Biochemist: This site on a methyltransferase from a Saprospiraceae bacterium mixes oily side chains with positive charges and loop backbone. How can a minibinder cover the greasy parts while satisfying polar groups that lose their water?

The target sequence is MKVGTDGVLLGAWADITDAKKILDIGSGTGVIAIMLAQRTTQALTNSPENVNVHAVEIETVAFEQSQENIINSPFASRVTVFNDSIQDFAKKSTFTYDLIVSNPPFFTGGTFSNNQDKNNVRHTVKLPHGDLLGATRQLLTKTGRFCVILPLIEGLRFIEFARTSGFYCTKKHKCDRLNANPLNVCCCNLN

The starting binder is MSKKKKKKIKKIKKKLKKLYKKAKKKDKAEEFANLFQLIEELLESNFSPSIIEVIAEFIEMMLDQ

Computed backbone of the complex, before any changes:
Amino acid sequence: MKVGTDGVLLGAWADITDAKKILDIGSGTGVIAIMLAQRTTQALTNSPENVNVHAVEIETVAFEQSQENIINSPFASRVTVFNDSIQDFAKKSTFTYDLIVSNPPFFTGGTFSNNQDKNNVRHTVKLPHGDLLGATRQLLTKTGRFCVILPLIEGLRFIEFARTSGFYCTKKHKCDRLNANPLNVCCCNLN
Amino acid sequence: MSKKKKKKIKKIKKKLKKLYKKAKKKDKAEEFANLFQLIEELLESNFSPSIIEVIAEFIEMMLDQ
Repeated sequence: MKVGTDGVLLGAWADITDAKKILDIGSGTGVIAIMLAQRTTQALTNSPENVNVHAVEIETVAFEQSQENIINSPFASRVTVFNDSIQDFAKKSTFTYDLIVSNPPFFTGGTFSNNQDKNNVRHTVKLPHGDLLGATRQLLTKTGRFCVILPLIEGLRFIEFARTSGFYCTKKHKCDRLNANPLNVCCCNLN
Repeated sequence: MSKKKKKKIKKIKKKLKKLYKKAKKKDKAEEFANLFQLIEELLESNFSPSIIEVIAEFIEMMLDQ
């Protein structure tokens, strides 16, 4: 089983400063969640509060694999995975998060019609992006950060679309890859 | 490039060699091949050595499971 590089990049890049409750949306096999738990271990030595990482994954097989990966990691007590859609999770969740991250696979899959791009996508809210942002707005604390990794073009469009939903891009990094399409990692705050 | 950044990159390269040997010994070199390649690419770029080190530490933790 190969470990995905996009998730690892996001997990390593995301700013964990002062984050006490973290959410990974579309967590797959749990790599990003485990990385964030590993990175926050030092925060536990300087704080009486534990840093908790939550993850939401809609696909049952991936969810089951992520539970196994978490149980086999040193961080099982601080990482929880939910088998749910992000939309349903947001409706019933009472949690709010200081940091939300996502490597959304259907955005990186990029198999959508290019005709929709020509037909003025800026005025049309794509349902997956709108659902992701809507759920993130509901789940994010006022001062929280939302970090995402997307292909370069999709990331630029996402930043503009997120602005109309009140998310300000505060950090962006273009990751040039040999023999691969360039990627954007970006971090956004609510206004 | 500063002496401090060059020294950190040398440490990461040394650790990467050790991790690659450990992955081969555990018959997991193919599983992590894309991450080893990613680190090599990032080391040749202007990417932060601290972020590269996080990735290397993650590989180490996964190999020790």

Structural biologist: The binder starts with its second and third helices against the site. Every structure here is a model, and every effect on binding is computed from those models rather than measured.

Biochemist: Does mutating the binder's glutamate 57 to aspartate compromise recognition of the target?

Structural biologist: No, predicted recognition improves, making this the current lead. Both versions of this third-helix residue hydrogen-bond through their backbone to target Gln38. Shortening the side chain preserves the charge, and the contacts don't explain the gain.

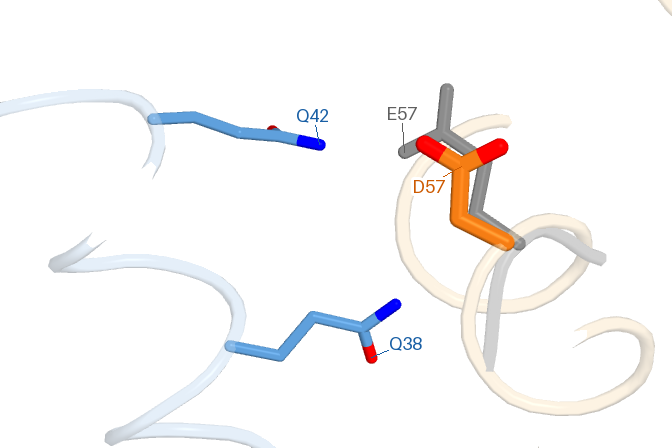
Glutamate 57 to aspartate near target Gln38 and Gln42, with the old side chain gray, the new one orange and target residues blue. Each close-up shows one of several predicted models, with close polar atoms joined by dashes; the description keeps to bonds found in a majority of the models.

Biochemist: Do leucine 38 to serine, glutamate 41 to tyrosine, isoleucine 51 to phenylalanine and phenylalanine 58 to histidine together render the binder less effective?

Structural biologist: Yes, far less effective in the prediction, with no reliable placement. In the lead, Leu38 meets target Thr5, Ile51 covers Ala12 and Trp13, and Phe58 lies against Val31 and Met35. Making two of these polar may spoil the packing, but no mutation is isolated.

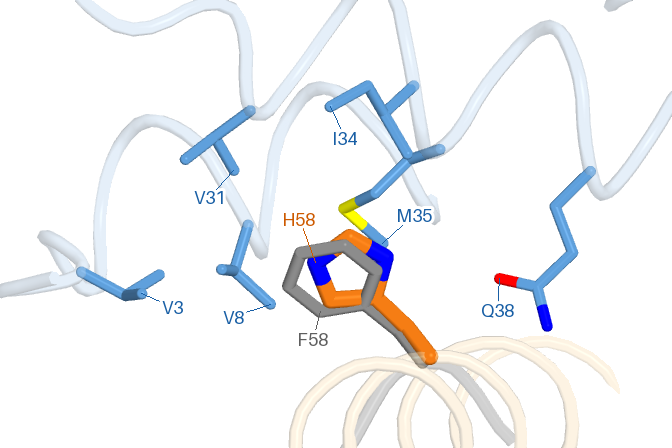
Phenylalanine 58 to histidine, overlaid on the earlier pose near target Val31, Ile34 and Met35.

Biochemist: Could glutamate 31 to methionine weaken the interaction?

Structural biologist: Yes, it likely weakens it greatly. Glu31, in the second helix, only grazes target Met1, while methionine finds no lasting partner and the binder docks differently. Losing so slight a contact hardly explains that.

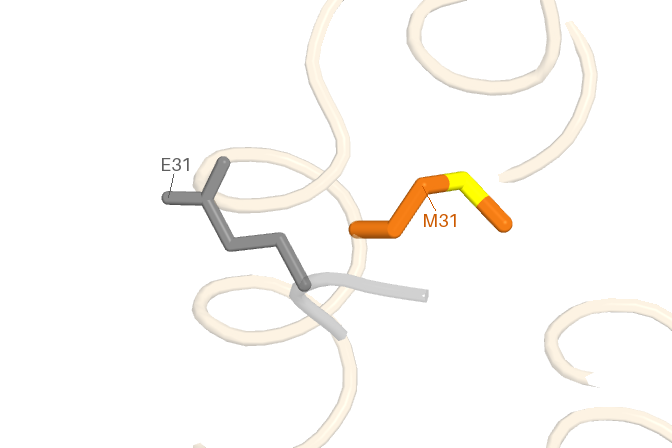
Glutamate 31 to methionine, with the old binder overlaid on the new pose and no target residue near enough to draw.

Biochemist: Does a variant with leucine 35 to glycine, glutamate 41 to tyrosine, isoleucine 55 to methionine and aspartate 57 to threonine retain less affinity than the current lead?

Structural biologist: Yes, it is predicted to retain far less, and its position is uncertain. The lead's Leu35 covers target Val3 and Val8, and its Ile55 covers Val8 and Ala12. Glycine removes a side chain and tends to loosen helices, so it is one plausible culprit.

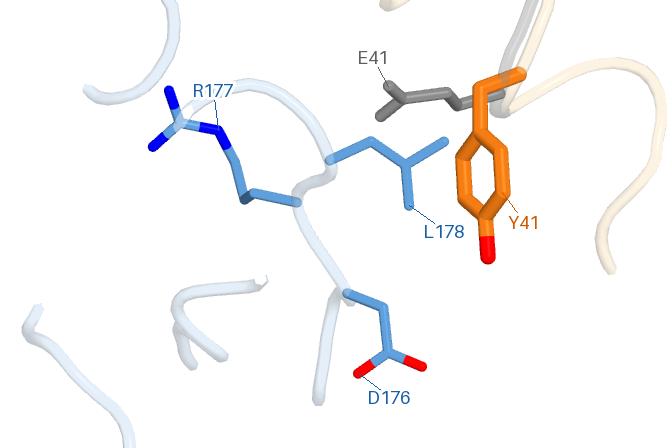
Glutamate 41 to tyrosine, overlaid on the earlier pose near target Asp176, Arg177 and Leu178.

Biochemist: Describe the change in affinity from methionine 61 to arginine with glutamine 65 to phenylalanine.

Structural biologist: Predicted affinity falls steeply, and no convincing complex emerges. Binder Met61 rests on target Pro74 and Phe75, whereas the terminal Gln65 just brushes Asn72 and Ser73. Putting a charge against those rings may be the larger problem.

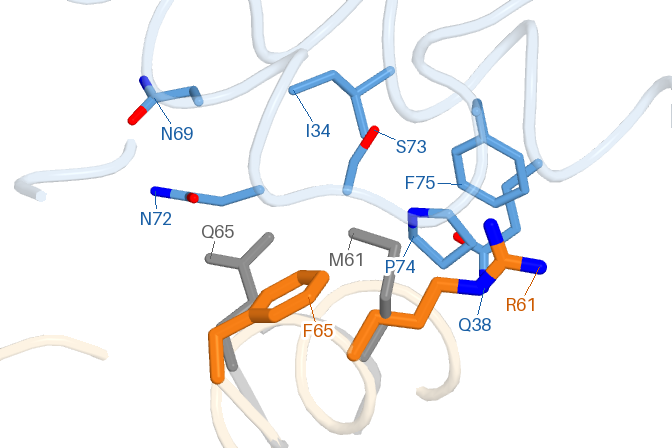
Methionine 61 to arginine and glutamine 65 to phenylalanine, overlaid on the earlier pose near target Asn72, Pro74 and Phe75.

Biochemist: I'm curious whether glutamate 41 to arginine, with isoleucine 55, phenylalanine 58 and glutamine 65 each to methionine, leaves the target bound more firmly.

Structural biologist: No, much less firmly in the model. Met58 still reaches target Val31 and Met35, Met55 trades Ala12 for Leu9, and Met65 gains packing. However, Arg41 brings positive charge near target Arg177, and binder Asp57 loses its hydrogen bond. Flexible methionines may also fit less snugly than the side chains they replace.

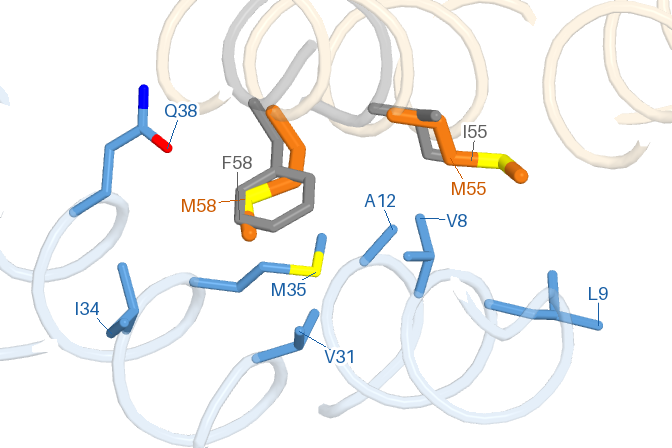
Phenylalanine 58 and isoleucine 55 to methionine, near target Val8, Leu9, Val31 and Met35.

Biochemist: Do glutamate 31 to tyrosine, asparagine 34 to tyrosine, isoleucine 55 to tryptophan and methionine 61 to glutamine compromise recognition?

Structural biologist: Yes, predicted recognition is badly compromised, leaving no dependable pose. Large rings replace Asn34, beside target Thr5, and Ile55, against Val8 and Ala12, while position 61 turns polar. Crowding or lost hydrophobic contact could be responsible.

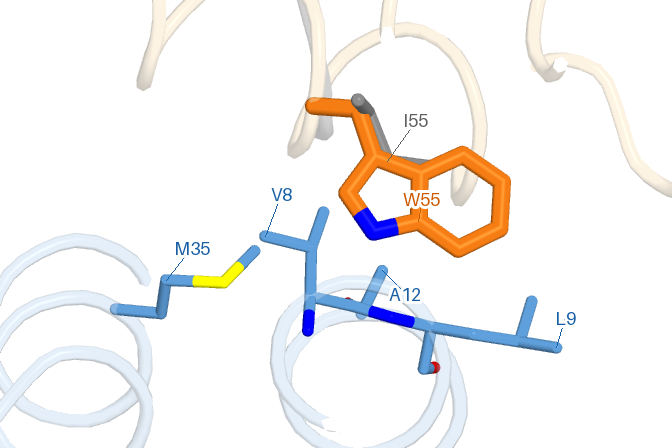
Isoleucine 55 to tryptophan, overlaid on the earlier pose near target Val8, Leu9 and Ala12.

Biochemist: Does methionine 61 to tryptophan alone render the binder less effective?

Structural biologist: Yes, it is expected to be far less effective. Tryptophan keeps target Pro74 and Phe75 and adds Ile34 and Ser73, but binder Asp57 loses its bond to Gln38. The rigid ring may nudge the helix aside, so touching more residues need not mean fitting better.

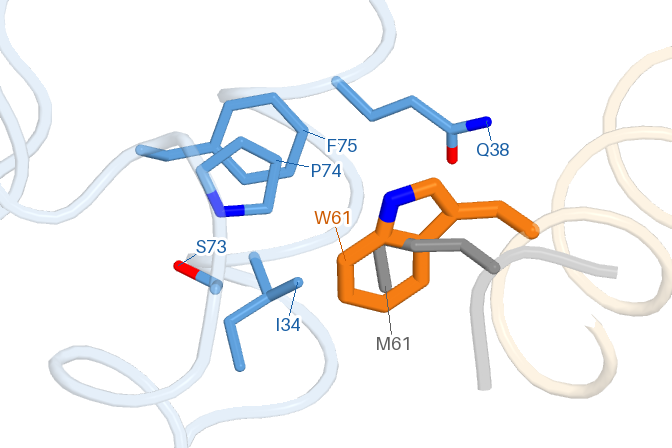
Methionine 61 to tryptophan near target Ile34, Gln38, Pro74 and Phe75.

Biochemist: Could leucine 38 to phenylalanine with glutamate 41 to isoleucine weaken the interaction?

Structural biologist: Yes, it likely weakens it severely, and the binder cannot be placed with confidence. The pair adds bulk by target Thr5 and removes an acid at the edge of Arg177. Either could matter.

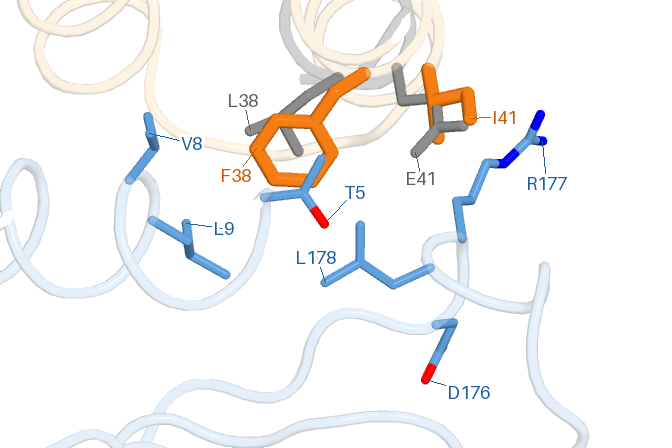
Leucine 38 to phenylalanine and glutamate 41 to isoleucine, near target Thr5, Leu9 and Arg177.

Biochemist: Does the variant with asparagine 34 to aspartate and valine 54 to arginine retain less affinity?

Structural biologist: No, it is predicted to hold more, and becomes the current lead. Arg54 keeps valine's packing on target Ala12 and Arg39 and adds a hydrogen bond to the Ala12 backbone, which may offset the like charge of Arg39. Asp34 eases away from target Thr5, while binder Glu41 gains a bond to the Leu178 backbone. The credit cannot be divided.

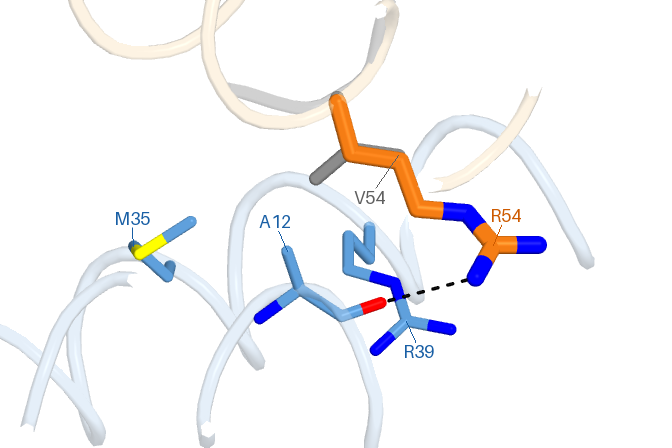
Valine 54 to arginine near target Ala12, Met35 and Arg39.

Biochemist: Describe what glutamine 65 to arginine does to affinity.

Structural biologist: Predicted affinity holds about steady, so the lead stays. Glutamine skims target Asn72, Ser73 and Pro74, and arginine skims only Asn72. This terminus seems to contribute little.

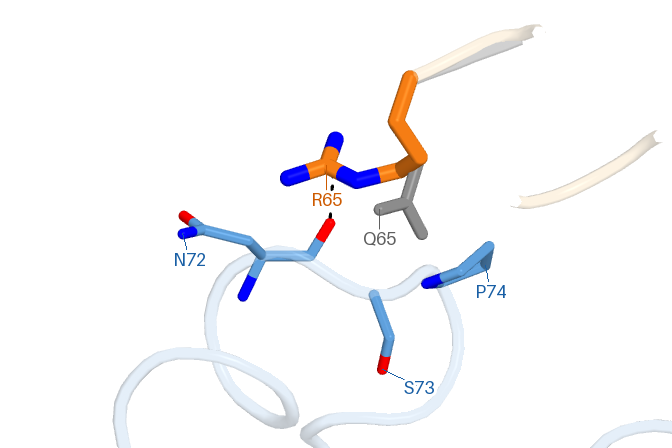
Glutamine 65 to arginine near target Asn72, Ser73 and Pro74.

Biochemist: I'm curious whether glutamate 31 to methionine with glutamate 41 to aspartate holds the target more firmly.

Structural biologist: No, about as firmly in the model, and neither is kept. Position 31 loses a hydrogen bond to target Met1. Position 41 gives up its Arg177 salt bridge and Leu178 bond to lie against Pro182 and Leu183. Binder Asn46 gains a hydrogen bond to target His173, perhaps compensating.

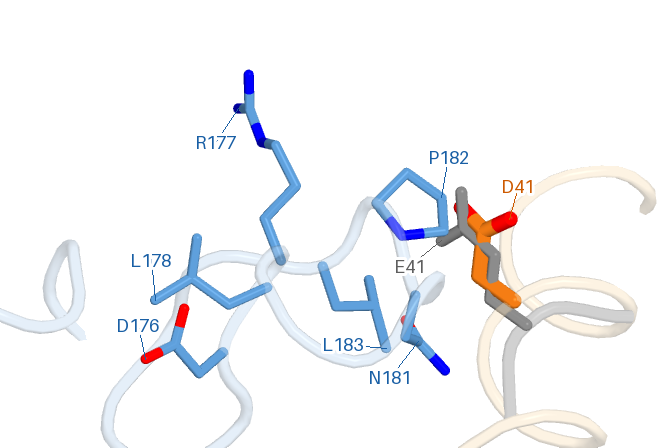
Glutamate 41 to aspartate near target Arg177, Leu178, Pro182 and Leu183.

Biochemist: Do leucine 35 to arginine and glutamate 41 to arginine compromise recognition?

Structural biologist: Yes, predicted recognition suffers heavily. The binder shifts, and neither arginine finds a stable contact. One replaces hydrophobic packing on target Val3, Thr5 and Val8, and the other reverses the charge facing Arg177, so both are plausible liabilities.

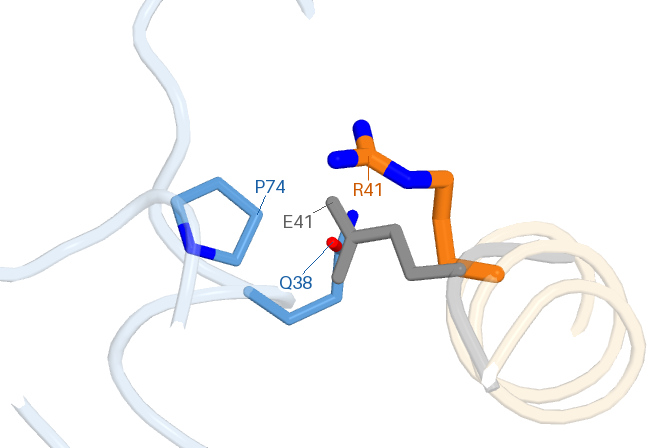
Glutamate 41 to arginine, with the old binder overlaid on the new pose and target Gln38 and Pro74 drawn.

Biochemist: Do glutamate 31 to methionine, alanine 33 to serine, leucine 35 to valine and leucine 38 to phenylalanine render the binder less effective?

Structural biologist: No, more effective by prediction, and all four join the current lead. Met31 bonds backbone to backbone with target Val3, and Ser33 hydrogen-bonds to Lys2, which also forms a salt bridge with binder Glu30. Val35 keeps target Val3 and Val8, while Phe38 keeps Thr5 and exchanges Arg177 for Leu9 and Cys175. The smaller valine may make room for the ring. Met31 and Phe38 both appeared in poor earlier rounds, so context seems to matter.

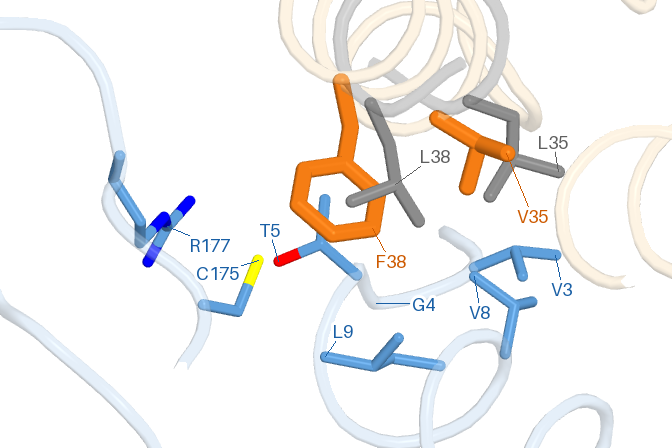
Leucine 38 to phenylalanine and leucine 35 to valine, near target Val3, Val8, Leu9 and Cys175.

Biochemist: Could phenylalanine 32 to leucine, aspartate 34 to phenylalanine, glutamate 41 to glycine and arginine 54 to glutamine weaken the interaction?

Structural biologist: Yes, it likely weakens it sharply. The binder moves, position 32 leaves target Val3, and the salt bridges and hydrogen bond to Lys2 disappear. Gly41 scarcely reaches target Leu178, and Gln54 bonds to Arg39 instead of Ala12. Losing the polar network around Lys2 probably contributes.

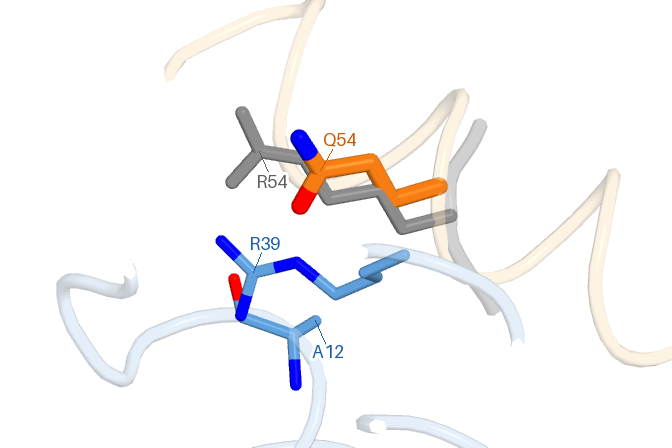
Arginine 54 to glutamine near target Ala12 and Arg39.

Biochemist: Does the variant with arginine 54 to valine and isoleucine 55 to tryptophan retain less affinity?

Structural biologist: Yes, far less is predicted, with no trustworthy pose. Valine cannot make arginine's bond to target Ala12, but earlier leads tolerated it. That points toward tryptophan crowding target Val8 and Ala12, though it is never tested alone.

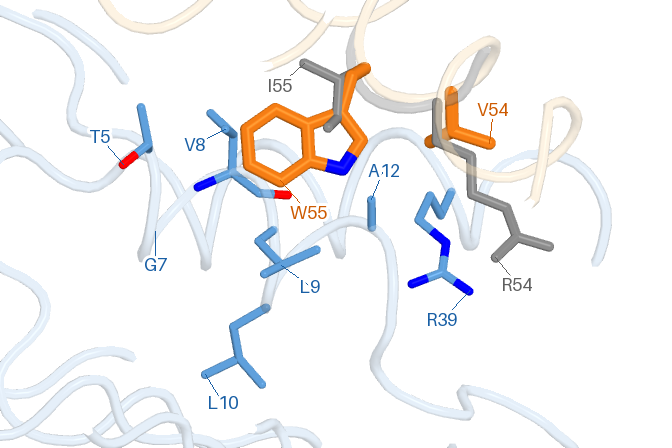
Isoleucine 55 to tryptophan and arginine 54 to valine, overlaid on the earlier pose near target Val8, Ala12 and Arg39.

Biochemist: Which design comes out best?

Structural biologist: The lead from round fourteen, carrying Met31, Ser33, Asp34, Val35, Phe38, Arg54 and Asp57. It is predicted to bind far better than the start, with a confidently modelled interface.

Its sequence is MSKKKKKKIKKIKKKLKKLYKKAKKKDKAEMFSDVFQFIEELLESNFSPSIIERIADFIEMMLDQ

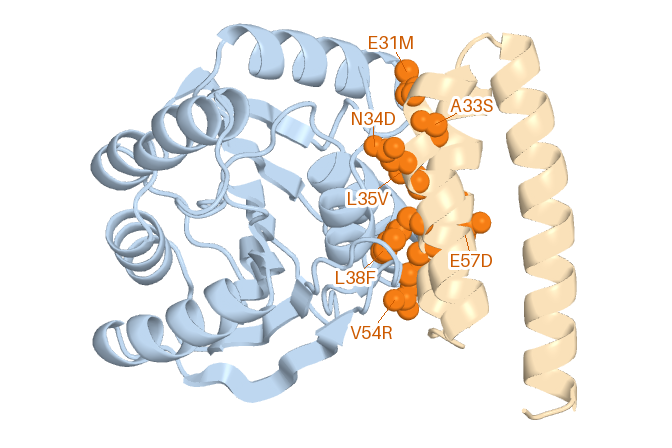
The final complex, with the target pale blue, the binder pale orange and side chains that differ from the start as orange spheres.

Biochemist: What does this target want from a binder?

Structural biologist: The predictions favor a closely fitted hydrophobic core. Binder Val35, Phe38, Ile55 and Phe58 cover the target's Val8, Leu9, Ala12 and Met35 surface. Binder Phe47 and Ile51 extend it toward target Cys175 and Trp13, and flexible Met61 lies on Pro74 and Phe75.

Around that core, they favor binder acids at 30 and 34 and serine at 33 for target Lys2, backbone pairing with Val3, and arginine at 54 reaching the Ala12 backbone. They also favor aspartate at binder position 57 and an acid at 41, while 65 tolerates glutamine or arginine. They argue against tryptophan at 61 and, from combined mutations only, against tryptophan at 55, polar residues or glycine in the core, and arginine at 41.